# Reshaping a nanobody against a DUF6881 protein

The target is a DUF6881 domain-containing protein from the Rhizobium/Agrobacterium group, possibly represented here by a single domain. Its binding site combines strands bearing aromatic and aliphatic side chains, part of a helix, and loops rich in charged residues.

Target sequence: MRYVRVIWKINKPQHPVEILTEIDESNMETRKVHIFPDAHRERADAQKHEADTELSYEPFPSIDQINEDPQFVASNMSKDEFEREWNAS

Starting nanobody sequence: EVQLVESGGGLVQAGGSLRLFCAASGFTFSNYDMAWLRQAPGKRREWVAYIFNDGDTFYADSVRDRFTISRDNAKNTVSLQMNSLKPEDTAIYFCAARRAGPYAFRLGIYGLEHWGQGTQVTVSS

Backbone model:
């Protein structure tokens, strides 16, 4: 498993400002957290999703590919950081 | 059928200007974000500029302050004004579209749903 943080450089209330993704060895998303400008979170996994937040059926792109898009800043994050955000209220 | 058709490419001297146009049809244009990407010979396709359906914009650092993306929702067009052109701007320029909103997975070029055929821009020294 690997964990990626993506900052989305937009200031729109209905769009997340951070996207946290857990990715398996086949480059498929297994869990996702959207963090919005008001700090609320929406989560998704294979069984459930909140609101419009859902797992992609497409392979997750590389950090370099994401960082080519001027809207985003992507970086690796630790499992512990992801688990804290996944479990946050 | 969805179509994106680019135009306005050509040969220009370094320091010159060009304006590219992209005509869109087959979808509700005002519900889509639009982008320009480019691909130089032997290189990967790279982001140039992005415009949200509400008019907000983002630019690659290499073109910031030289290029301006704009859209006309009444005419279903997006344009790219390119000023102070350099030989390194030589590429095929593609118009692309993505449905606006917080849908799952919008990252990278794989989130772009529709593509034009491209228009060649060549900048000579």
């Amino acid at each position: 498993m690997r964990y990626v943080r993506v900052i989305w450089k937009i200031n729109k209330p209905q769009h997340p400002v951070e996207i946290l993704t857990e990715i398996d060895e086949s480059n498929m998303e297994t869990r996702k957290v959207h963090i919005f400008p008001d700090a609320h979170r929406e989560r998704a996994d294979a069984q459930k999703h909140e609101a419009d937040t859902e797992l992609s059926y497409e392979p997750f792109p590389s950090i370099d590919q994401i960082n080519e898009d001027p809207q985003f800043v992507a970086s690796n994050m630790s499992k512990d950081e992801f688990e804290r955000e996944w479990n946050a209220s | 059928e969805v179509q994106l058709v680019e135009s306005g490419g050509g040969l220009v001297q370094a320091g010159g200007s060009l304006r590219l146009f992209c005509a869109a049809s087959g979808f509700t244009f005002s519900n889509y974000d639009m982008a320009w990407l480019r691909q130089a010979p032997g290189k990967r396709r790279e982001w140039v500029a992005y415009i949200f359906n509400d008019g907000d914009t983002f630019y690659a650092d290499s073109v910031r302050d030289r290029f301006t993306i704009s859209r006309d929702n009444a005419k279903n067009t997006v344009s790219l004004q390119m000023n102070s052109l350099k030989p390194e701007d030589t590429a095929i320029y593609f118009c692309a579209a993505r449905r606006a909103g917080p849908y799952a997975f919008r990252l990278g070029i794989y989130g772009l749903e529709h593509w034009g055929q491209g228009t060649q821009v060549t900048v000579s020294s």

All structures and effects on binding described here are computed, not measured. Each round makes one or two swaps in the working design, the best binder so far. Residues are numbered sequentially along each chain, not by an antibody scheme.

## The CDR2 and CDR3 loops

Round 1 swaps Y to D at position 59 and A to N at position 104. Relative to the starting design, the pair is predicted to be detrimental to binding. Originally, binder Y59 in CDR2 grazes target P70, and binder A104 in CDR3 rests against target E54. The variant cannot be placed reliably, so neither swap can be singled out, and both are dropped.

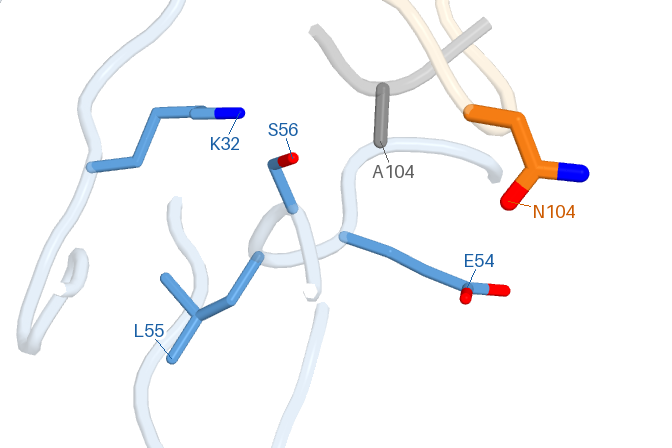
A to N at position 104 near target K32, E54, L55 and S56, with the old side chain gray, the new one orange and target residues blue. Dashes in these pictures mark polar contacts in a single prediction; the text goes by what most predictions agree on, which may be fewer bonds.

Round 2 swaps F to L at position 52 and F to Y at position 105. With these, the binder's predicted hold loosens. Binder F52 lies against target I10 and K12, and binder F105 against target S56. One swap removes a ring and the other adds a hydroxyl, but without a dependable model of the variant the cause stays open. Neither is kept.

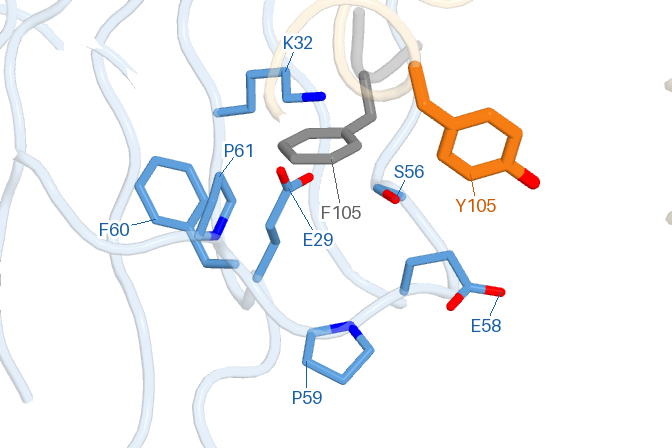
F to Y at position 105, with target E29, K32, S56 and F60.

Round 3 swaps Y to N at position 50 and Y to H at position 59. Once both are made, the modelled interaction is undermined. Binder Y50 normally meets target Q71, while binder Y59 only brushes target P70. Smaller side chains may support this target loop less well, though the variant's placement is too uncertain to tell. Both tyrosines stay.

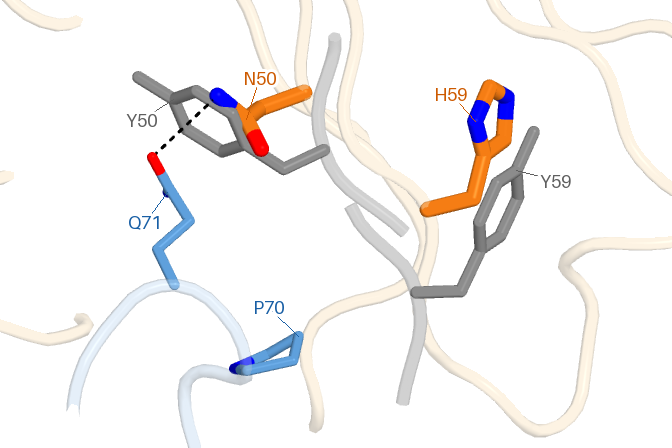
Y to N at position 50 and Y to H at position 59, beside target P70 and Q71.

Round 4 swaps G to L at position 101. Applied to this binder, it is predicted to harm binding. The CDR3 glycine makes only glancing contact with target H15, and the leucine variant has no trustworthy bound structure. The contacts do not explain the loss, and the starting design remains in place.

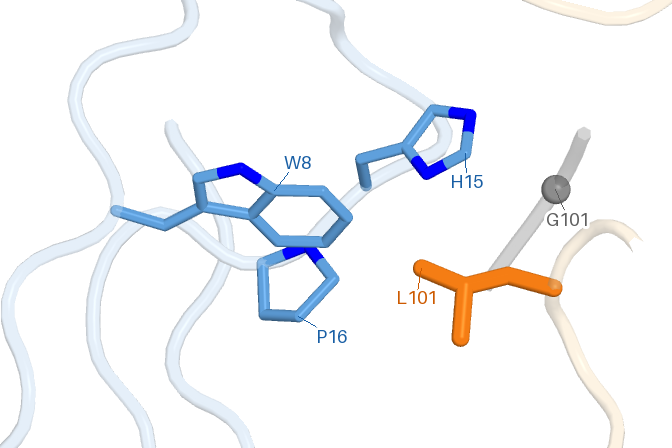
G to L at position 101, near target W8, H15 and P16.

## The target's strands and their neighbouring loops

Round 5 swaps F to Y at position 52 and F to I at position 105. The computed outcome against the working design is positive for binding. Binder Y52 retains the contacts with target I10 and K12, and adds hydrogen bonds to target W8 and Q71. Binder I105 trades the polar target S56 for target W8 and I19, strand residues that suit a branched hydrocarbon. Either change could account for the gain, and both are carried forward.

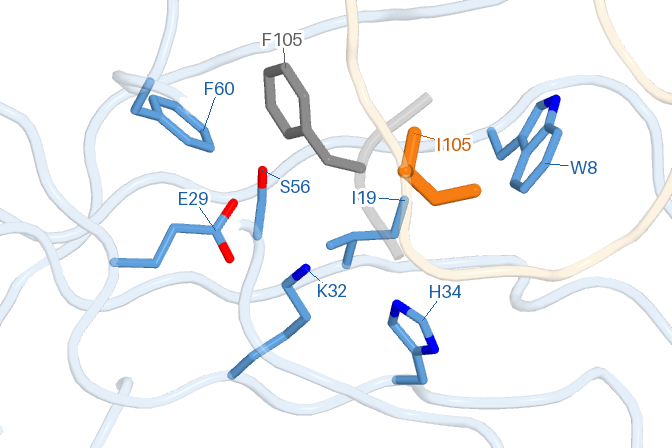
F to I at position 105, with target W8, I19, H34 and S56.

Round 6 swaps Y to R at position 103 and L to F at position 107. Relative to the working design, the pair is expected to benefit binding. Binder Y103 has no steady partner, whereas the arginine lies along target F36 and D52 and forms a salt bridge with target E42. Binder L107 already sits among target V6, F60, I66 and F72, and the larger phenylalanine also reaches target I19 and P61. Charge pairing and a better-filled hydrophobic pocket are both plausible causes. Both swaps are kept.

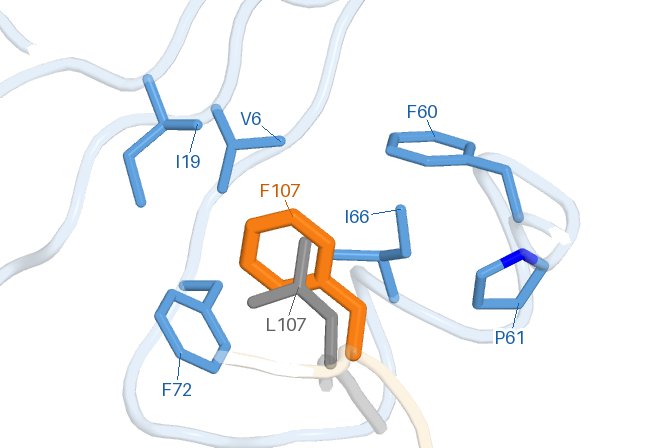
L to F at position 107, among target V6, I19, F60, P61, I66 and F72.

Round 7 swaps R to T at position 98 and G to L at position 101. With these, the predicted hold is essentially unchanged. Binder position 98 loses a faint contact with target W8. Binder L101 settles against target Q14 and H15, but binder P102 loses those same partners, which suggests an exchange with little net gain. New contacts elsewhere, including a salt bridge from binder R103 to target E54, bring no clear advantage. Leucine is thus tolerated here, unlike in round 4, so its effect appears to depend on context. Neither swap is adopted.

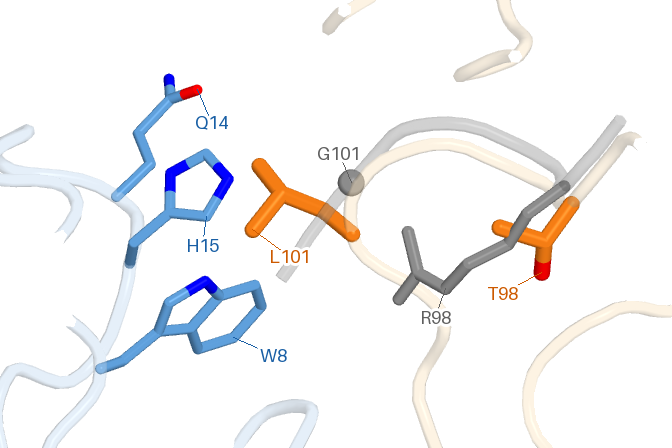
G to L at position 101 and R to T at position 98, near target W8, Q14 and H15.

Round 8 swaps Y to N at position 52 and P to Y at position 102. Once they are made, the predicted interaction is strengthened. Binder N52 gives up the tyrosine's hydrogen bonds and only skims target I10 and K12. Binder position 102, however, moves from target Q14 and H15 into a broad patch of target W8, P16, H34, F36, D52 and T53, and hydrogen-bonds to target E42. Tyrosine suits such a site, offering a ring to the aromatic residues and a hydroxyl to the carboxylate. Binder R103 also gains a salt bridge with target E54. The CDR3 gains probably outweigh the lost CDR2 contacts, although the swaps are not separated here. Both enter the working design.

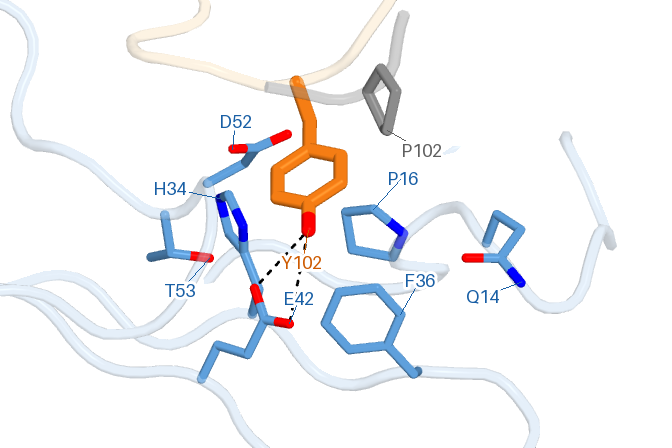
P to Y at position 102, with target P16, H34, F36, E42 and D52.

## CDR3 and the target's acidic loop

Round 9 swaps A to V at position 104. The computed result is negative for binding. The alanine lightly touches target D52, E54, L55 and S56. Valine presses more firmly on target E54 and S56, while binder Y102 loses target T53. The branched side chain may nudge CDR3 out of position, so closer contact need not help. Alanine stays.

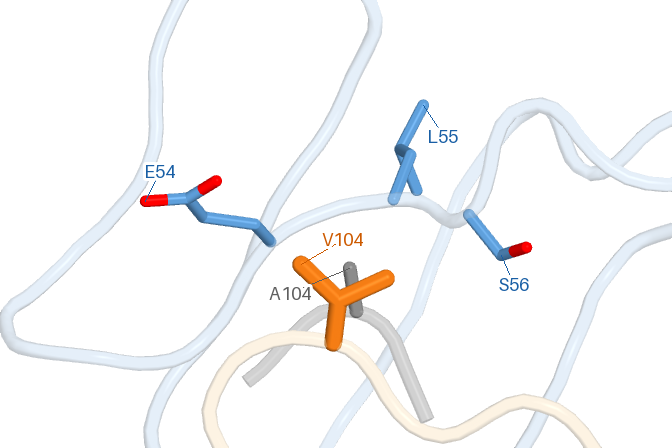
A to V at position 104, beside target E54, L55 and S56.

Round 10 swaps F to Y at position 58 and R to L at position 106. Relative to the working design, these are predicted to be strongly detrimental, and the binder docks differently. Binder position 58 leaves target K9, P70 and Q71 for target E58. Binder position 106 leaves target E58 for target V6, F60, I66 and F72, the pocket that binder F107 fills in the working design. A second hydrophobic residue may compete for that pocket, but the added hydroxyl at binder position 58 could also matter. Both swaps are discarded.

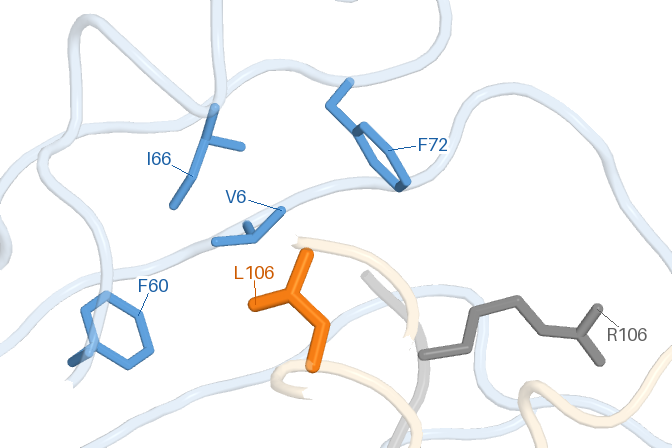
R to L at position 106, with the old binder laid onto the new pose, near target V6, F60, I66 and F72.

Round 11 swaps Y to P at position 102 and R to Y at position 103. With these, the modelled hold loosens sharply. Of binder Y102's partners, proline keeps only target P16. Binder R103's salt bridges with target D52 and E54 give way to a marginal contact with the aspartate. Restoring these starting residues removes aromatic packing and charge pairing together, and either loss could be costly. The working design stands.

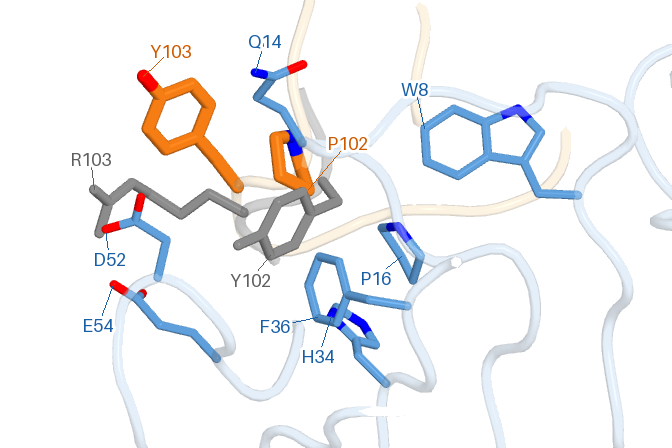
Y to P at position 102 and R to Y at position 103, with target W8, P16, F36, D52 and E54.

Round 12 swaps G to L at position 108. Once it is made, the predicted interaction is severely undermined. The glycine scarcely reaches target Q65, while leucine contacts both target P61 and Q65. Those added contacts do not explain the drop. Perhaps the loop needs glycine's small size or backbone freedom next to binder F107. Glycine is retained.

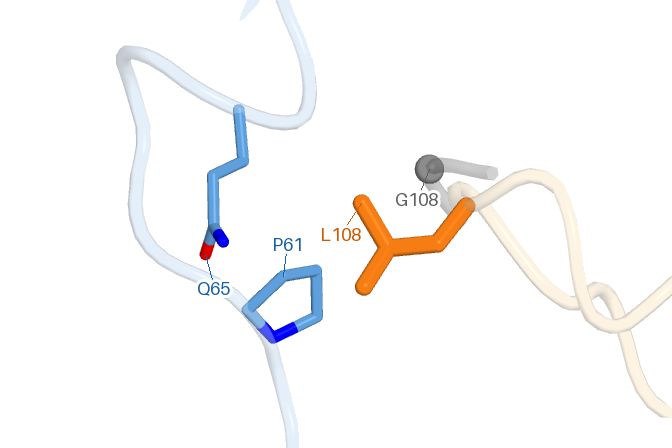
G to L at position 108, beside target P61 and Q65.

## Around target W8 and the loop that follows it

Round 13 swaps D to W at position 54. Applied to this binder, it is predicted to benefit binding. Binder D54 in CDR2 forms a salt bridge with target K12. Tryptophan instead spreads across target I10, K12 and H15, while binder D56 still pairs with the lysine's charge. A broad ring covering this loop, including the lysine's hydrocarbon stem, seems worth more than a second acid. The swap is carried forward.

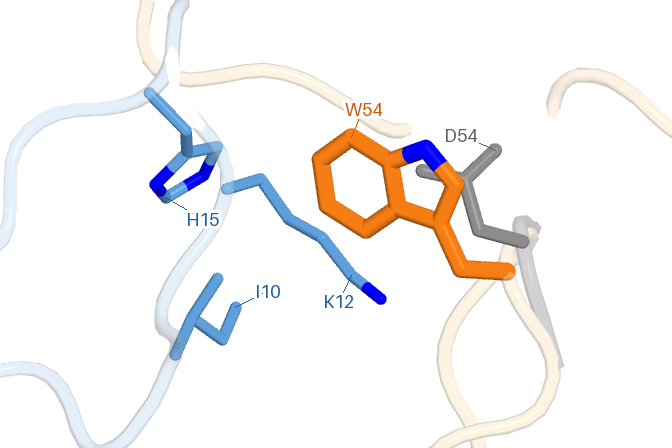
D to W at position 54, with target I10, K12 and H15.

Round 14 swaps Y to N at position 102 and R to A at position 106. The computed outcome is strongly negative for binding. Binder N102 leaves the aromatic patch and target E42, lying instead against target H15 and P16 and hydrogen-bonding to the backbone of target Q14. Binder A106 still touches target E58, but without a complementary charge. The missing ring is a likely cause, though the pair cannot establish that. Neither swap is kept.

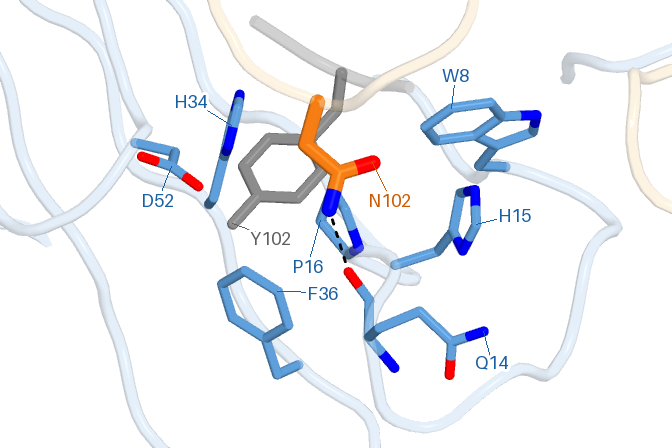
Y to N at position 102, near target W8, Q14, H15, P16 and F36.

Round 15 swaps Y to V at position 102. Relative to the working design, this is expected to be highly detrimental to binding. Valine touches target W8, H15 and P16, but misses target H34, F36 and D52 and cannot hydrogen-bond to target E42. This lone swap suggests that hydrophobicity is not enough without tyrosine's reach or hydroxyl. Tyrosine stays.

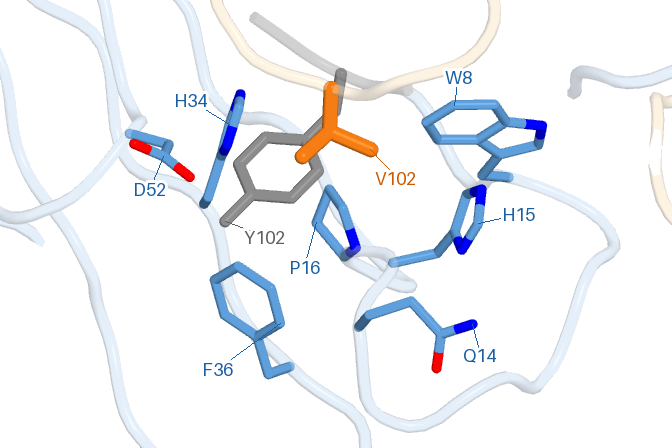
Y to V at position 102, near target W8, H15, P16, H34 and F36.

Round 16 swaps R to F at position 103 and A to P at position 104. With these, the predicted hold loosens greatly. Phenylalanine cannot replace the arginine's salt bridges to target D52 and E54, and proline restricts the backbone where alanine fits lightly against the same target loop. Both explanations are tentative, since no reliable complex emerges. The pair is dropped.

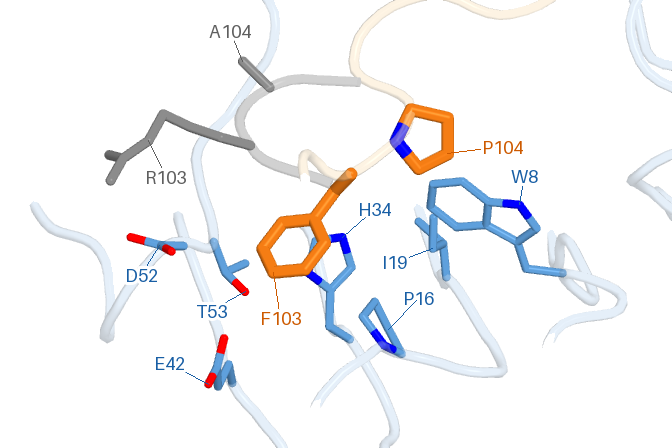
R to F at position 103 and A to P at position 104, with the variant laid onto the earlier design's pose, near target H34, E42, D52 and T53.

Round 17 swaps Y to T at position 102 and R to K at position 103. Once both are made, the modelled interaction is much weaker. Binder T102 stays near target W8, H15 and P16 and bonds to the backbone of target Q14, losing target H34, F36 and E42. Binder K103 keeps the salt bridge to target E54 but not the one to target D52. Threonine resembles the valine of round 15 in shape and may explain the loss by itself, so lysine cannot be judged separately. Neither is adopted.

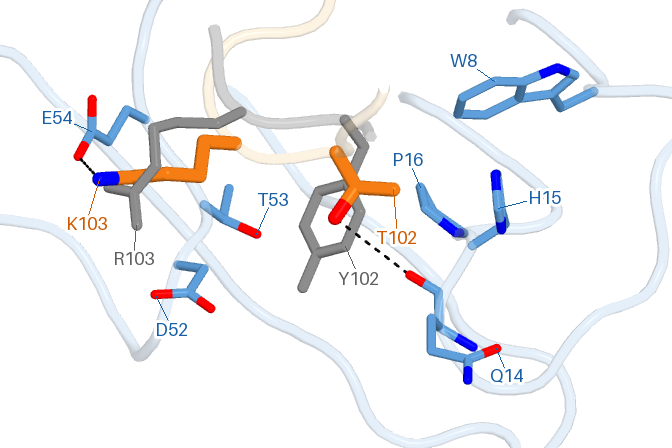
Y to T at position 102 and R to K at position 103, with target W8, Q14, P16, D52 and E54.

Round 18 swaps Y to H at position 50 and I to Y at position 105. Applied to this binder, they are predicted to be roughly neutral. Binder Y50 rests on target Q71, whereas histidine only grazes target D69 and Q71. Binder Y105 keeps the isoleucine's contact with target W8, adds target F72 and hydrogen-bonds to target Q71. A loss and a gain may cancel, or both may be minor. The working design is unchanged.

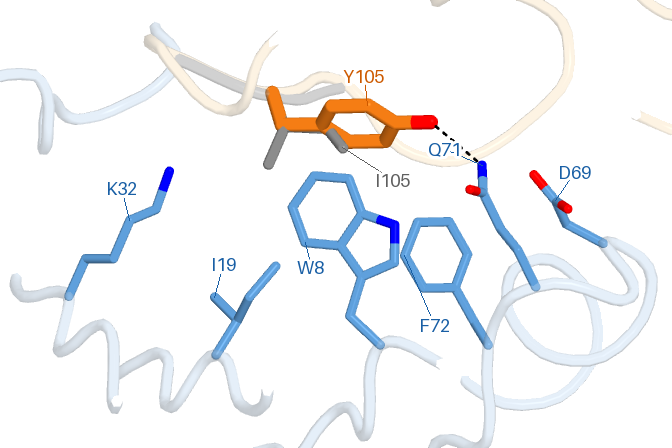
I to Y at position 105, with target W8, I19, Q71 and F72.

Round 19 swaps Y to P at position 102 alone. The computed effect on binding is strongly negative. Proline touches target W8 and P16 but gives up target H34, F36, D52 and the hydrogen bond to target E42. Unlike in round 11, binder R103 is still present, so replacing the tyrosine is enough to cause a large predicted loss. The swap is rejected.

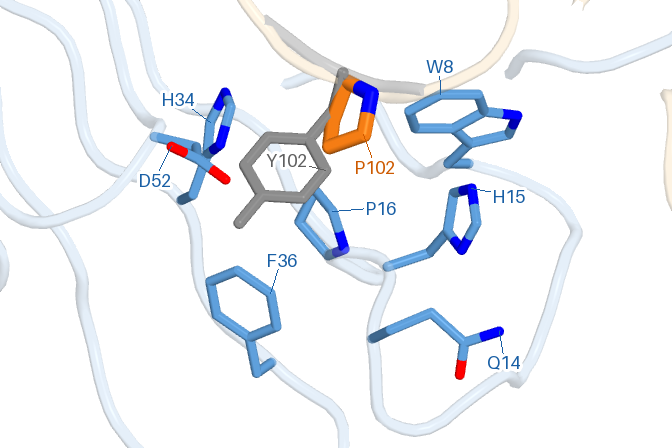
Y to P at position 102, near target W8, P16, H34, F36 and D52.

## The interface as a whole

The best design is the one from round 13, predicted to bind far better than the start and with a confidently modelled interface. It differs from the starting binder by N52, W54, Y102, R103, I105 and F107.

Final sequence: EVQLVESGGGLVQAGGSLRLFCAASGFTFSNYDMAWLRQAPGKRREWVAYINNWGDTFYADSVRDRFTISRDNAKNTVSLQMNSLKPEDTAIYFCAARRAGYRAIRFGIYGLEHWGQGTQVTVSS

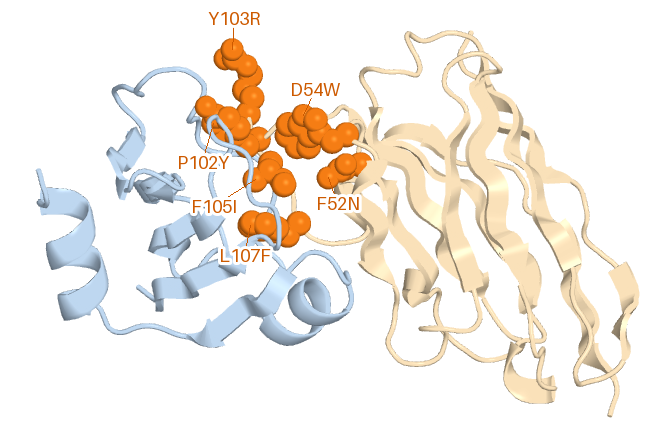
The whole final complex, with the target pale blue, the binder pale orange and the side chains that differ from the start as orange spheres.

The predictions most clearly favor tyrosine at binder position 102, with its ring against target W8, H34 and F36 and a hydrogen bond to target E42. They also favor tryptophan over aspartate at binder position 54, covering target I10, K12 and H15. Paired swaps give less direct support for arginine at binder position 103 beside target D52 and E54, phenylalanine at binder position 107 in the hydrophobic pocket, and a side chain at binder position 105 that can lie against target W8.

Several starting contacts persist around these: binder R44 pairs with target E68, binder D56 pairs with target K12, and binder W47, Y50 and F58 cover the target stretch from E68 to Q71.

The predictions disfavor smaller, nonaromatic residues at binder position 102 and added bulk at binder A104 or G108. They also argue for keeping binder R106 near target E58, although it is only ever replaced alongside another swap. Overall, they favor rings on the target's broad hydrophobic patches, positive charge along its acidic loop, and small residues at the two CDR3 positions that just skim its surface.